# Review of a helical minibinder against glutaredoxin

The starting design was a 90-residue minibinder with four helices, modelled against a glutaredoxin from Gammaproteobacteria.

Target sequence: MTKIEIYSKSYCPYCKRAKATLTRLGLDFEEFEITDSEKLTKEMQQRSGRKTVPQIFINSQHIGGGDDFHHALNSGSLADLIGDHV

Starting binder sequence: SEVEKRVIRRVSEINERLAKEAAEEGQSPEEVDRLVIRALRRAAKSFSKEEKRALARLLRRQAADMEESHKEFRRRLRELAEEIEKEANQ

Computed backbone of the complex, before any changes:
Amino acid sequence: MTKIEIYSKSYCPYCKRAKATLTRLGLDFEEFEITDSEKLTKEMQQRSGRKTVPQIFINSQHIGGGDDFHHALNSGSLADLIGDHV
Amino acid sequence: SEVEKRVIRRVSEINERLAKEAAEEGQSPEEVDRLVIRALRRAAKSFSKEEKRALARLLRRQAADMEESHKEFRRRLRELAEEIEKEANQ
């Protein structure tokens, strides 16, 4: 079973775009909304090594931000994790 | 504040609509970025001075949240924030 996690902020356009792509592909995900959460912000930074949003994990593997996710998706490199959705 | 909450809600709604359209239509990242800036500028025309100031702060915060690889969009957000702030101070 594939587990997808996204750290996001409510106003962030790139977060919205990543979530819209996941939804279009029929992929369930867990969202950690960090706008006003110091705890979740620190958790994201510790897990990803990054301070920006979004940050996406698949089966606990750090995929990266929105651009990294879309690049990995479009290149087919995520096929083993989520199938081929070109 | 209530003003900040309203502005965040309005920006969230705009960005969500544009993201959904982009996913359905396959728009390029650069097209969506330009549409976001245009939509926010348009929405700000109806904002009070206090709402414009809150929007400018939010746009600068959003730019700071973005990776350096998005340098052009970050710059456009900061430029829009400055534009809106000047209008609020007229």
């Amino acid at each position: 079973m594939t587990k997808i996690e996204i750290y996001s902020k409510s106003y962030c356009p790139y977060c919205k775009r990543a979530k819209a792509t996941l939804t279009r592909l029929g992929l369930d995900f867990e969202e950690f909304e960090i706008t006003d959460s110091e705890k979740l912000t620190k958790e994201m930074q510790q897990r990803s090594g990054r301070k920006t949003v979004p940050q996406i994990f698949i089966n606990s593997q750090h995929i990266g931000g929105g651009d990294d996710f879309h690049h990995a998706l479009n290149s087919g490199s995520l096929a083993d994790l989520i199938g081929d959705h070109v | 504040s209530e003003v900040e909450k309203r502005v965040i809600r309005r920006v969230s709604e705009i960005n969500e609509r544009l993201a959904k359209e982009a996913a359905e239509e396959g728009q390029s990242p650069e097209e969506v970025d330009r549409l976001v800036i245009r939509a926010l500028r348009r929405a700000a025309k109806s904002f009070s001075k206090e709402e414009k100031r809150a929007l400018a702060r939010l746009l600068r915060r959003q730019a700071a949240d973005m990776e350096e690889s998005h340098k052009e969009f970050r710059r456009r957000l900061r430029e829009l924030a400055e534009e809106i702030e000047k209008e609020a101070n007229q």

The binder wrapped around the target's Y11, P13 and Y14. Helix 1 ran from target S10 past K16 to R24, while D33 on helix 2 engaged target Y14 and R17. Helix 3 covered target Y11, and its D65 reached target K9 and V53. The following loop lay against target Y14, R50, T52 and D67, and F73 on helix 4 rested on target P13 and Y14.

All structures and binding effects described here came from computation, not experiment.

## 1. A23→V

A23→V, in helix 1, ranked better than the starting design and was carried forward. Alanine had touched target A20 and made a backbone hydrogen bond to R24. Valine packed against target A20, T21 and R24, suggesting that a larger side chain covered this helical surface more fully. Binder S69 also gained a hydrogen bond to target D67, although binder E67 came close to that same negative charge.

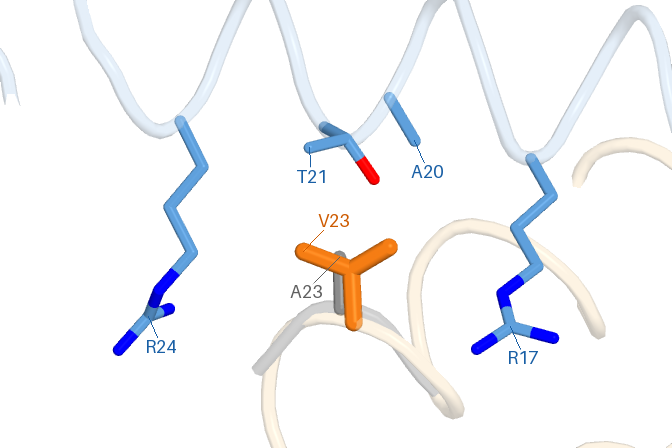
A23→V is shown with the old side chain in gray, the new one in orange and target R17, A20, T21 and R24 in blue. Here and below, any dashes link polar atoms that lie close in one sampled model; the text counts only contacts that most of the models share.

## 2. E16→Y

E16→Y, also in helix 1, was predicted to be damaging. Tyrosine still lay against target K16 but could not replace glutamate's salt bridge to it, so the lost charge pairing was the likely cost.

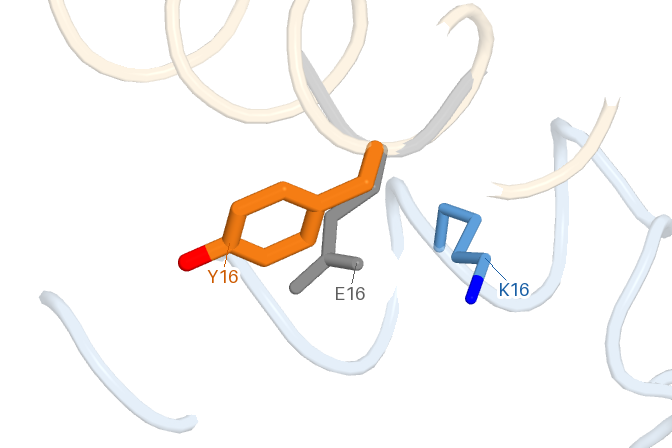
E16→Y is shown beside target K16.

## 3. L58→I

The helix 3 mutant L58→I ranked lower than the best design so far. Both isomers packed against target Y11, and binder S12 gained a hydrogen bond to target K16, so the contacts did not explain the decline. Isoleucine's lower preference for helices may have contributed.

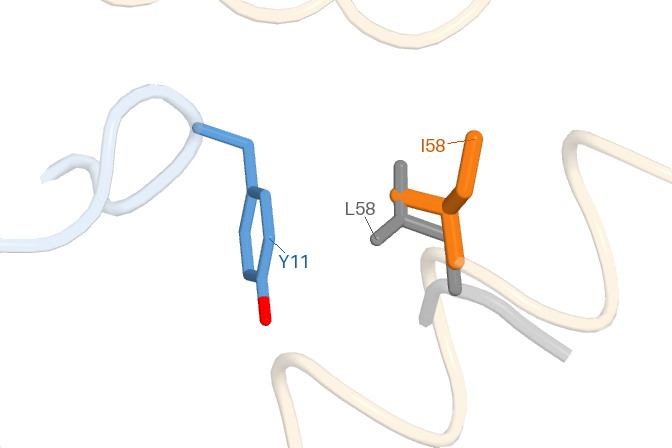
L58→I is shown beside target Y11.

## 4. M66→F + H70→V

The paired loop mutations M66→F + H70→V ranked far worse. Both original residues had packed against target Y14, and histidine had hydrogen-bonded to target Y14 and D67. The mutant could not be placed reliably on the target, and neither mutation could be blamed separately.

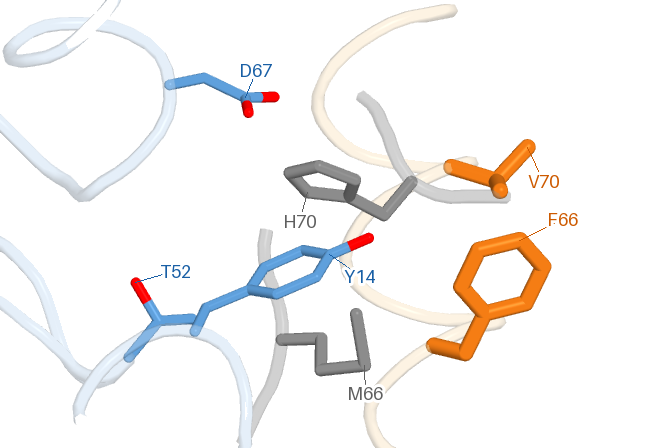
M66→F + H70→V is shown with target Y14, T52 and D67, with the mutant laid onto the earlier design's pose.

## 5. Q62→R

Q62→R, in helix 3, was predicted to be strongly damaging. Glutamine had sat against target Y11 and P13, whereas the arginine mutant had no dependable binding arrangement. A longer, charged side chain probably fitted poorly against those rings.

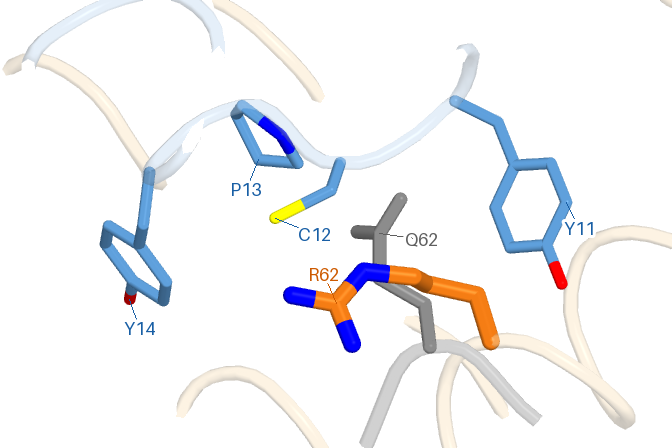
Q62→R is shown with target Y11, C12, P13 and Y14.

## 6. Q62→M

Q62→M ranked higher and joined V23 in the best design so far. Methionine kept glutamine's partners, target Y11 and P13, and its flexible, nonpolar chain plausibly suited their rings better than an amide or a charge. Binder M66 gained packing against target P13, and binder E24 a backbone hydrogen bond to target R24. Meanwhile, binder R61 lost its packing against target Y11, and binder S69 its hydrogen bond to target D67.

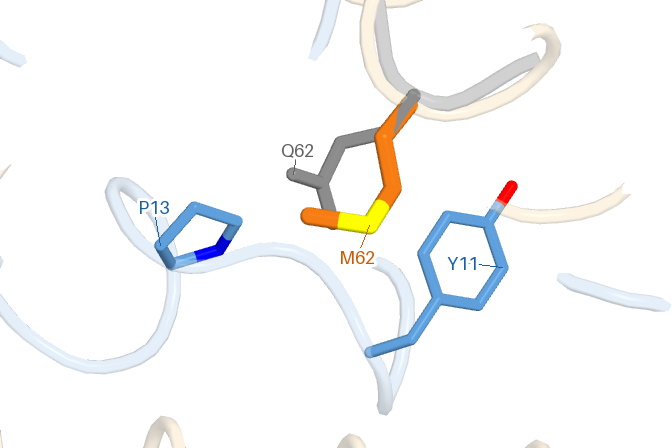
Q62→M is shown with target Y11 and P13.

## 7. N15→L

N15→L, in helix 1, was predicted to be tolerated, ranking about level, and was not kept. Asparagine had touched target P13 and hydrogen-bonded to the backbone of Y11; leucine packed against both. Binder S12 and R61 gained contacts, while backbone hydrogen bonds to target R24 disappeared. The gains and losses apparently balanced.

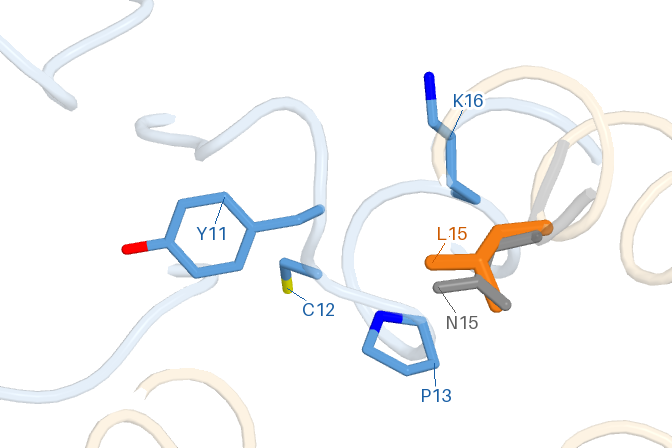
N15→L is shown with target Y11, C12, P13 and K16.

## 8. V36→M

With V36→M in helix 2, the design ranked far lower. Valine had only grazed target P13, and methionine found no consistent partner. Binder E16 lost its salt bridge to target K16, though binder D33 gained one to target R17. These shifts did not clearly explain so large a drop; the longer side chain may have disturbed the binder's own packing.

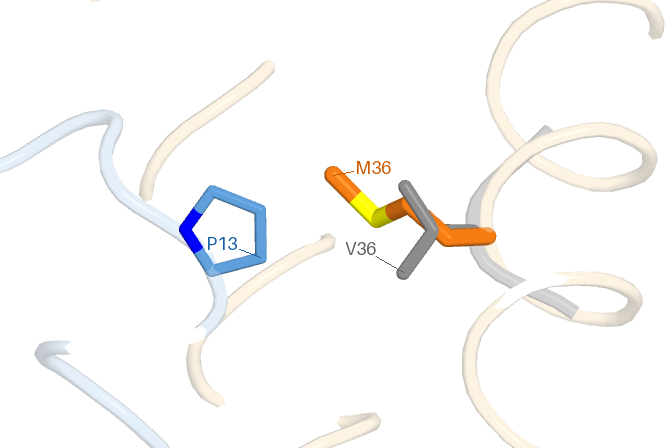
V36→M is shown near target P13.

## 9. V32→A + S69→R

V32→A + S69→R was predicted to be advantageous, and both mutations were carried forward. In the loop, serine had scarcely reached target D67, whereas arginine formed salt bridges with target D67 and D68. In helix 2, valine had by then no steady contact, while alanine made a backbone hydrogen bond to target R17.

Binder D33 regained packing against target Y14 and its salt bridge to R17, although hydrogen bonds to target R24, and from binder H70 to target Y14, were lost. Matching the acidic patch was a plausible benefit, but this mutant did not separate the two contributions.

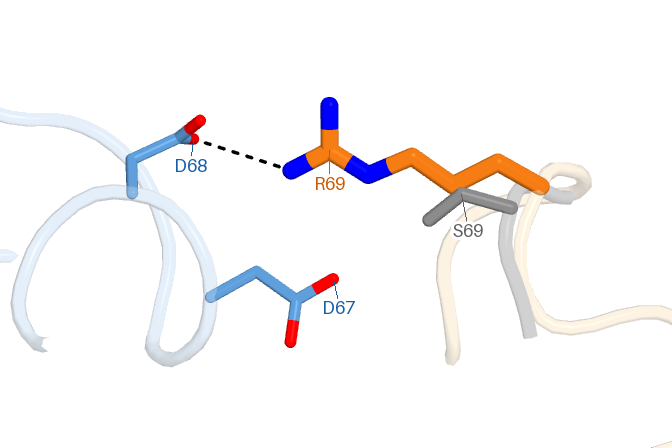
S69→R is shown with target D67 and D68.

## 10. V11→Y + P29→H

V11→Y + P29→H, in helices 1 and 2 respectively, ranked much worse. Binder V11 had only brushed target Y11, as had binder P29 with target R17. With larger rings at both positions, the binder's placement became too uncertain to identify a cause.

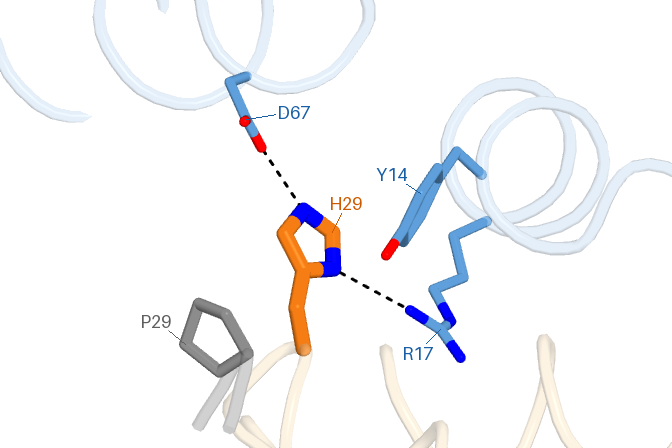
P29→H is shown with target Y14, R17 and D67.

## 11. V23→T

V23→T ranked about the same as the best design so far, so valine stayed. Threonine kept the packing against target A20 and R24 but not T21. Its valine-like shape seemed sufficient at this end of helix 1, despite the added hydroxyl.

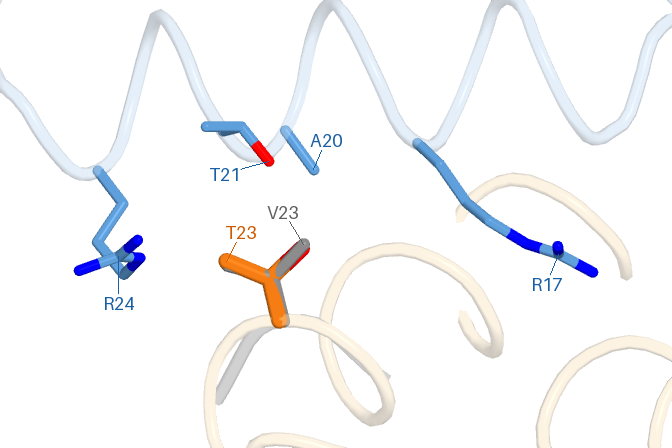
V23→T is shown with target R17, A20, T21 and R24.

## 12. F73→M

In helix 4, F73→M was predicted to be severely damaging. Phenylalanine had packed against target P13 and Y14, but methionine held no lasting contact. Binder D65 lost its backbone hydrogen bond with target V53, and binder S12 its bond to the backbone of target Y11. New contacts from binder R69 to target Y14 and binder E72 to target R50 suggested that the binder had shifted without its aromatic anchor.

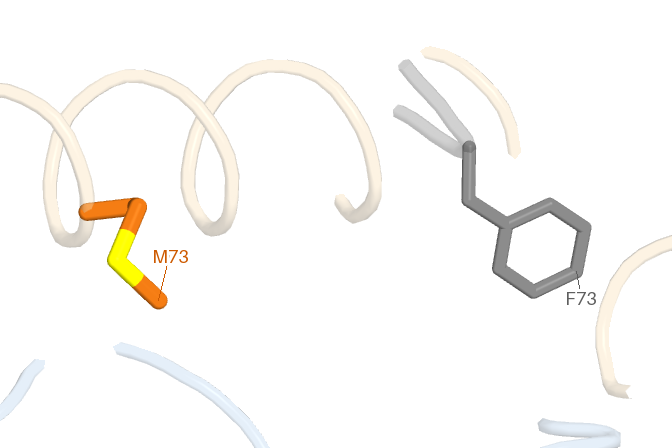
F73→M is shown with the old binder laid onto the new pose and no target residue close enough to draw.

## 13. F73→N

F73→N ranked far lower. The small, polar asparagine did not maintain the ring's contacts with target P13 and Y14, and hydrogen bonds to target Y11, R17 and V53 were lost elsewhere. Since neither a flexible hydrophobe nor an amide could substitute, the ring's size and shape probably mattered.

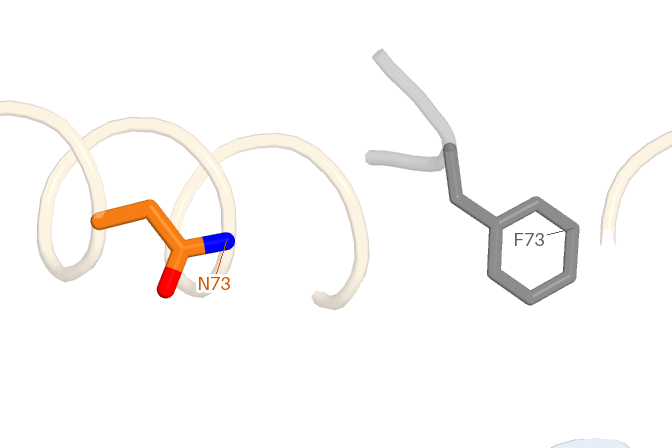
F73→N is shown with the old binder laid onto the new pose and no target residue within drawing range.

## 14. R69→L

The loop mutation R69→L ranked far worse. Leucine packed against target T52 in place of arginine's salt bridges to target D67 and D68, and binder S12, D33 and D65 also lost contacts. Because binder A32 was still present, this supported a contribution from arginine itself, most likely through its charge.

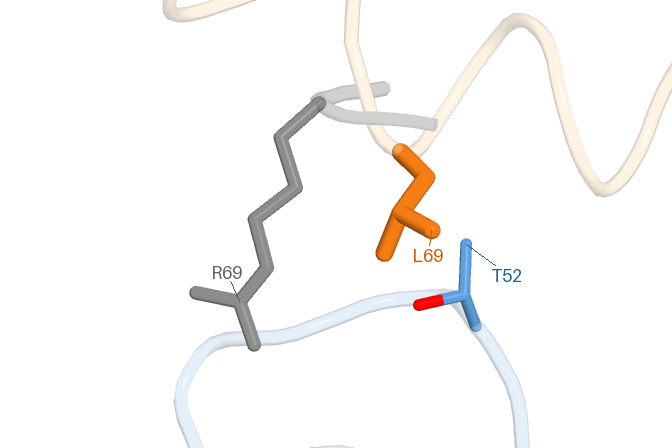
R69→L is shown with target T52, with the old binder laid onto the new pose.

## 15. D65→M

D65→M, at the end of helix 3, was predicted to be damaging. Aspartate had formed a salt bridge with target K9, a hydrogen bond to Y11 and a backbone-to-backbone hydrogen bond with V53. Methionine packed against all of these and target C12, but the broader nonpolar contact apparently did not repay the loss of the polar network.

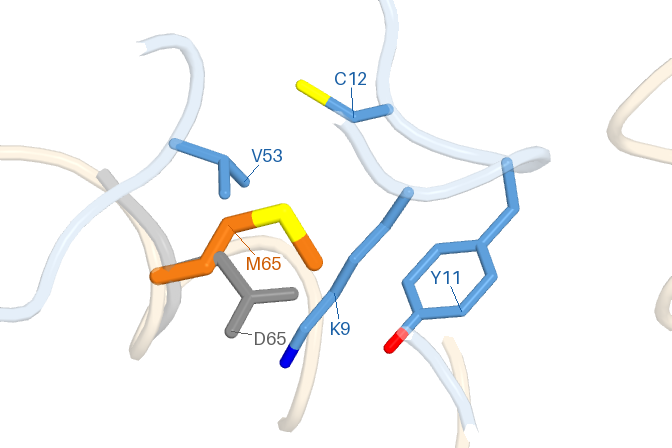
D65→M is shown with target K9, Y11, C12 and V53.

## 16. N15→W

The N15→W mutant ranked much lower. Tryptophan preserved the hydrogen bond to the backbone of target Y11 and extended the packing from target P13 to Y11 and K16. However, binder S12 lost hydrogen bonds to target S10 and Y11, and binder E16 stopped packing against target K16. Given that leucine was tolerated, the bulkier ring probably crowded its helix 1 neighbours.

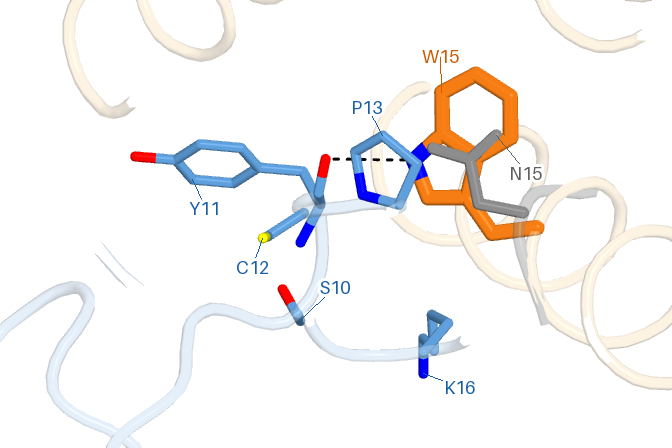
N15→W is shown with target S10, Y11, C12, P13 and K16.

## 17. V23→L

V23→L was predicted to be tolerated, with no clear change in rank, and was not adopted. Like threonine, leucine touched target A20 and R24 without valine's contact to T21, which therefore appeared dispensable.

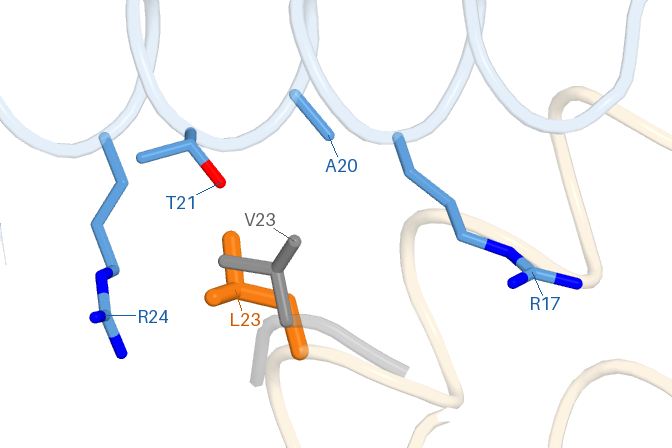
V23→L is shown with target R17, A20, T21 and R24.

## 18. R61→Y

R61→Y, in helix 3, ranked worse. Both side chains made only glancing contact with target Y11. One turn away, however, binder D65 lost its hydrogen bonds to target Y11 and V53 and its packing against V53, suggesting an indirect cost.

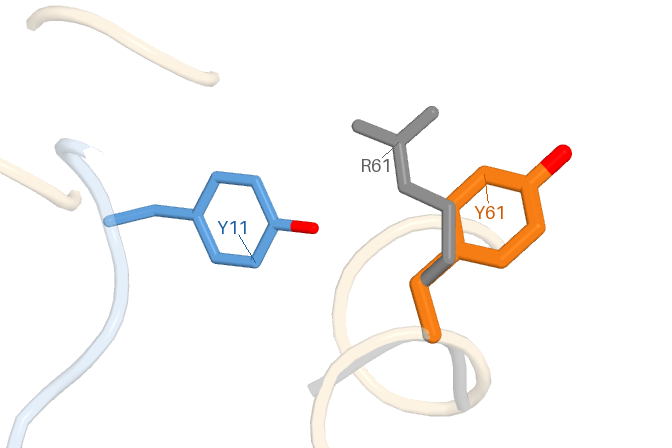
R61→Y is shown beside target Y11.

## The resulting design and the target's preferences

The best design overall carried A23→V + V32→A + Q62→M + S69→R. It ranked far better than the start, and its interface was predicted with confidence.

Final binder sequence: SEVEKRVIRRVSEINERLAKEAVEEGQSPEEADRLVIRALRRAAKSFSKEEKRALARLLRRMAADMEERHKEFRRRLRELAEEIEKEANQ

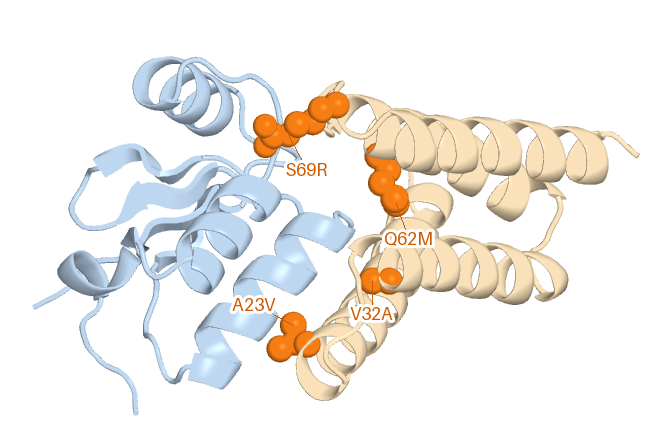
The whole final complex is shown with the target in pale blue, the binder in pale orange and the side chains that differ from the start as orange spheres.

At the centre, the predictions favored well-fitted nonpolar cover for target Y11, P13 and Y14. On the binder, that meant phenylalanine at 73, methionine at 62 and leucine at 58, supported by M66 and H70, which were only changed together. Against target A20 and R24, binder position 23 favored something larger than alanine, with valine, threonine and leucine ranking alike.

Around that centre, the predictions favored complementary charges: binder E16 for target K16, binder D65 for target K9, and binder R69 for target D67 and D68. Binder S12 and D33 added polar contacts but were never mutated, and A32 was never tested alone.

The changes to avoid, according to the predictions, were trading those salt bridges for packing, removing the ring at binder position 73, and placing arginine at 62. Tryptophan at 15, methionine at 36 and tyrosine at 61 were also disfavored, so even a position that hardly met the target was not necessarily free to change.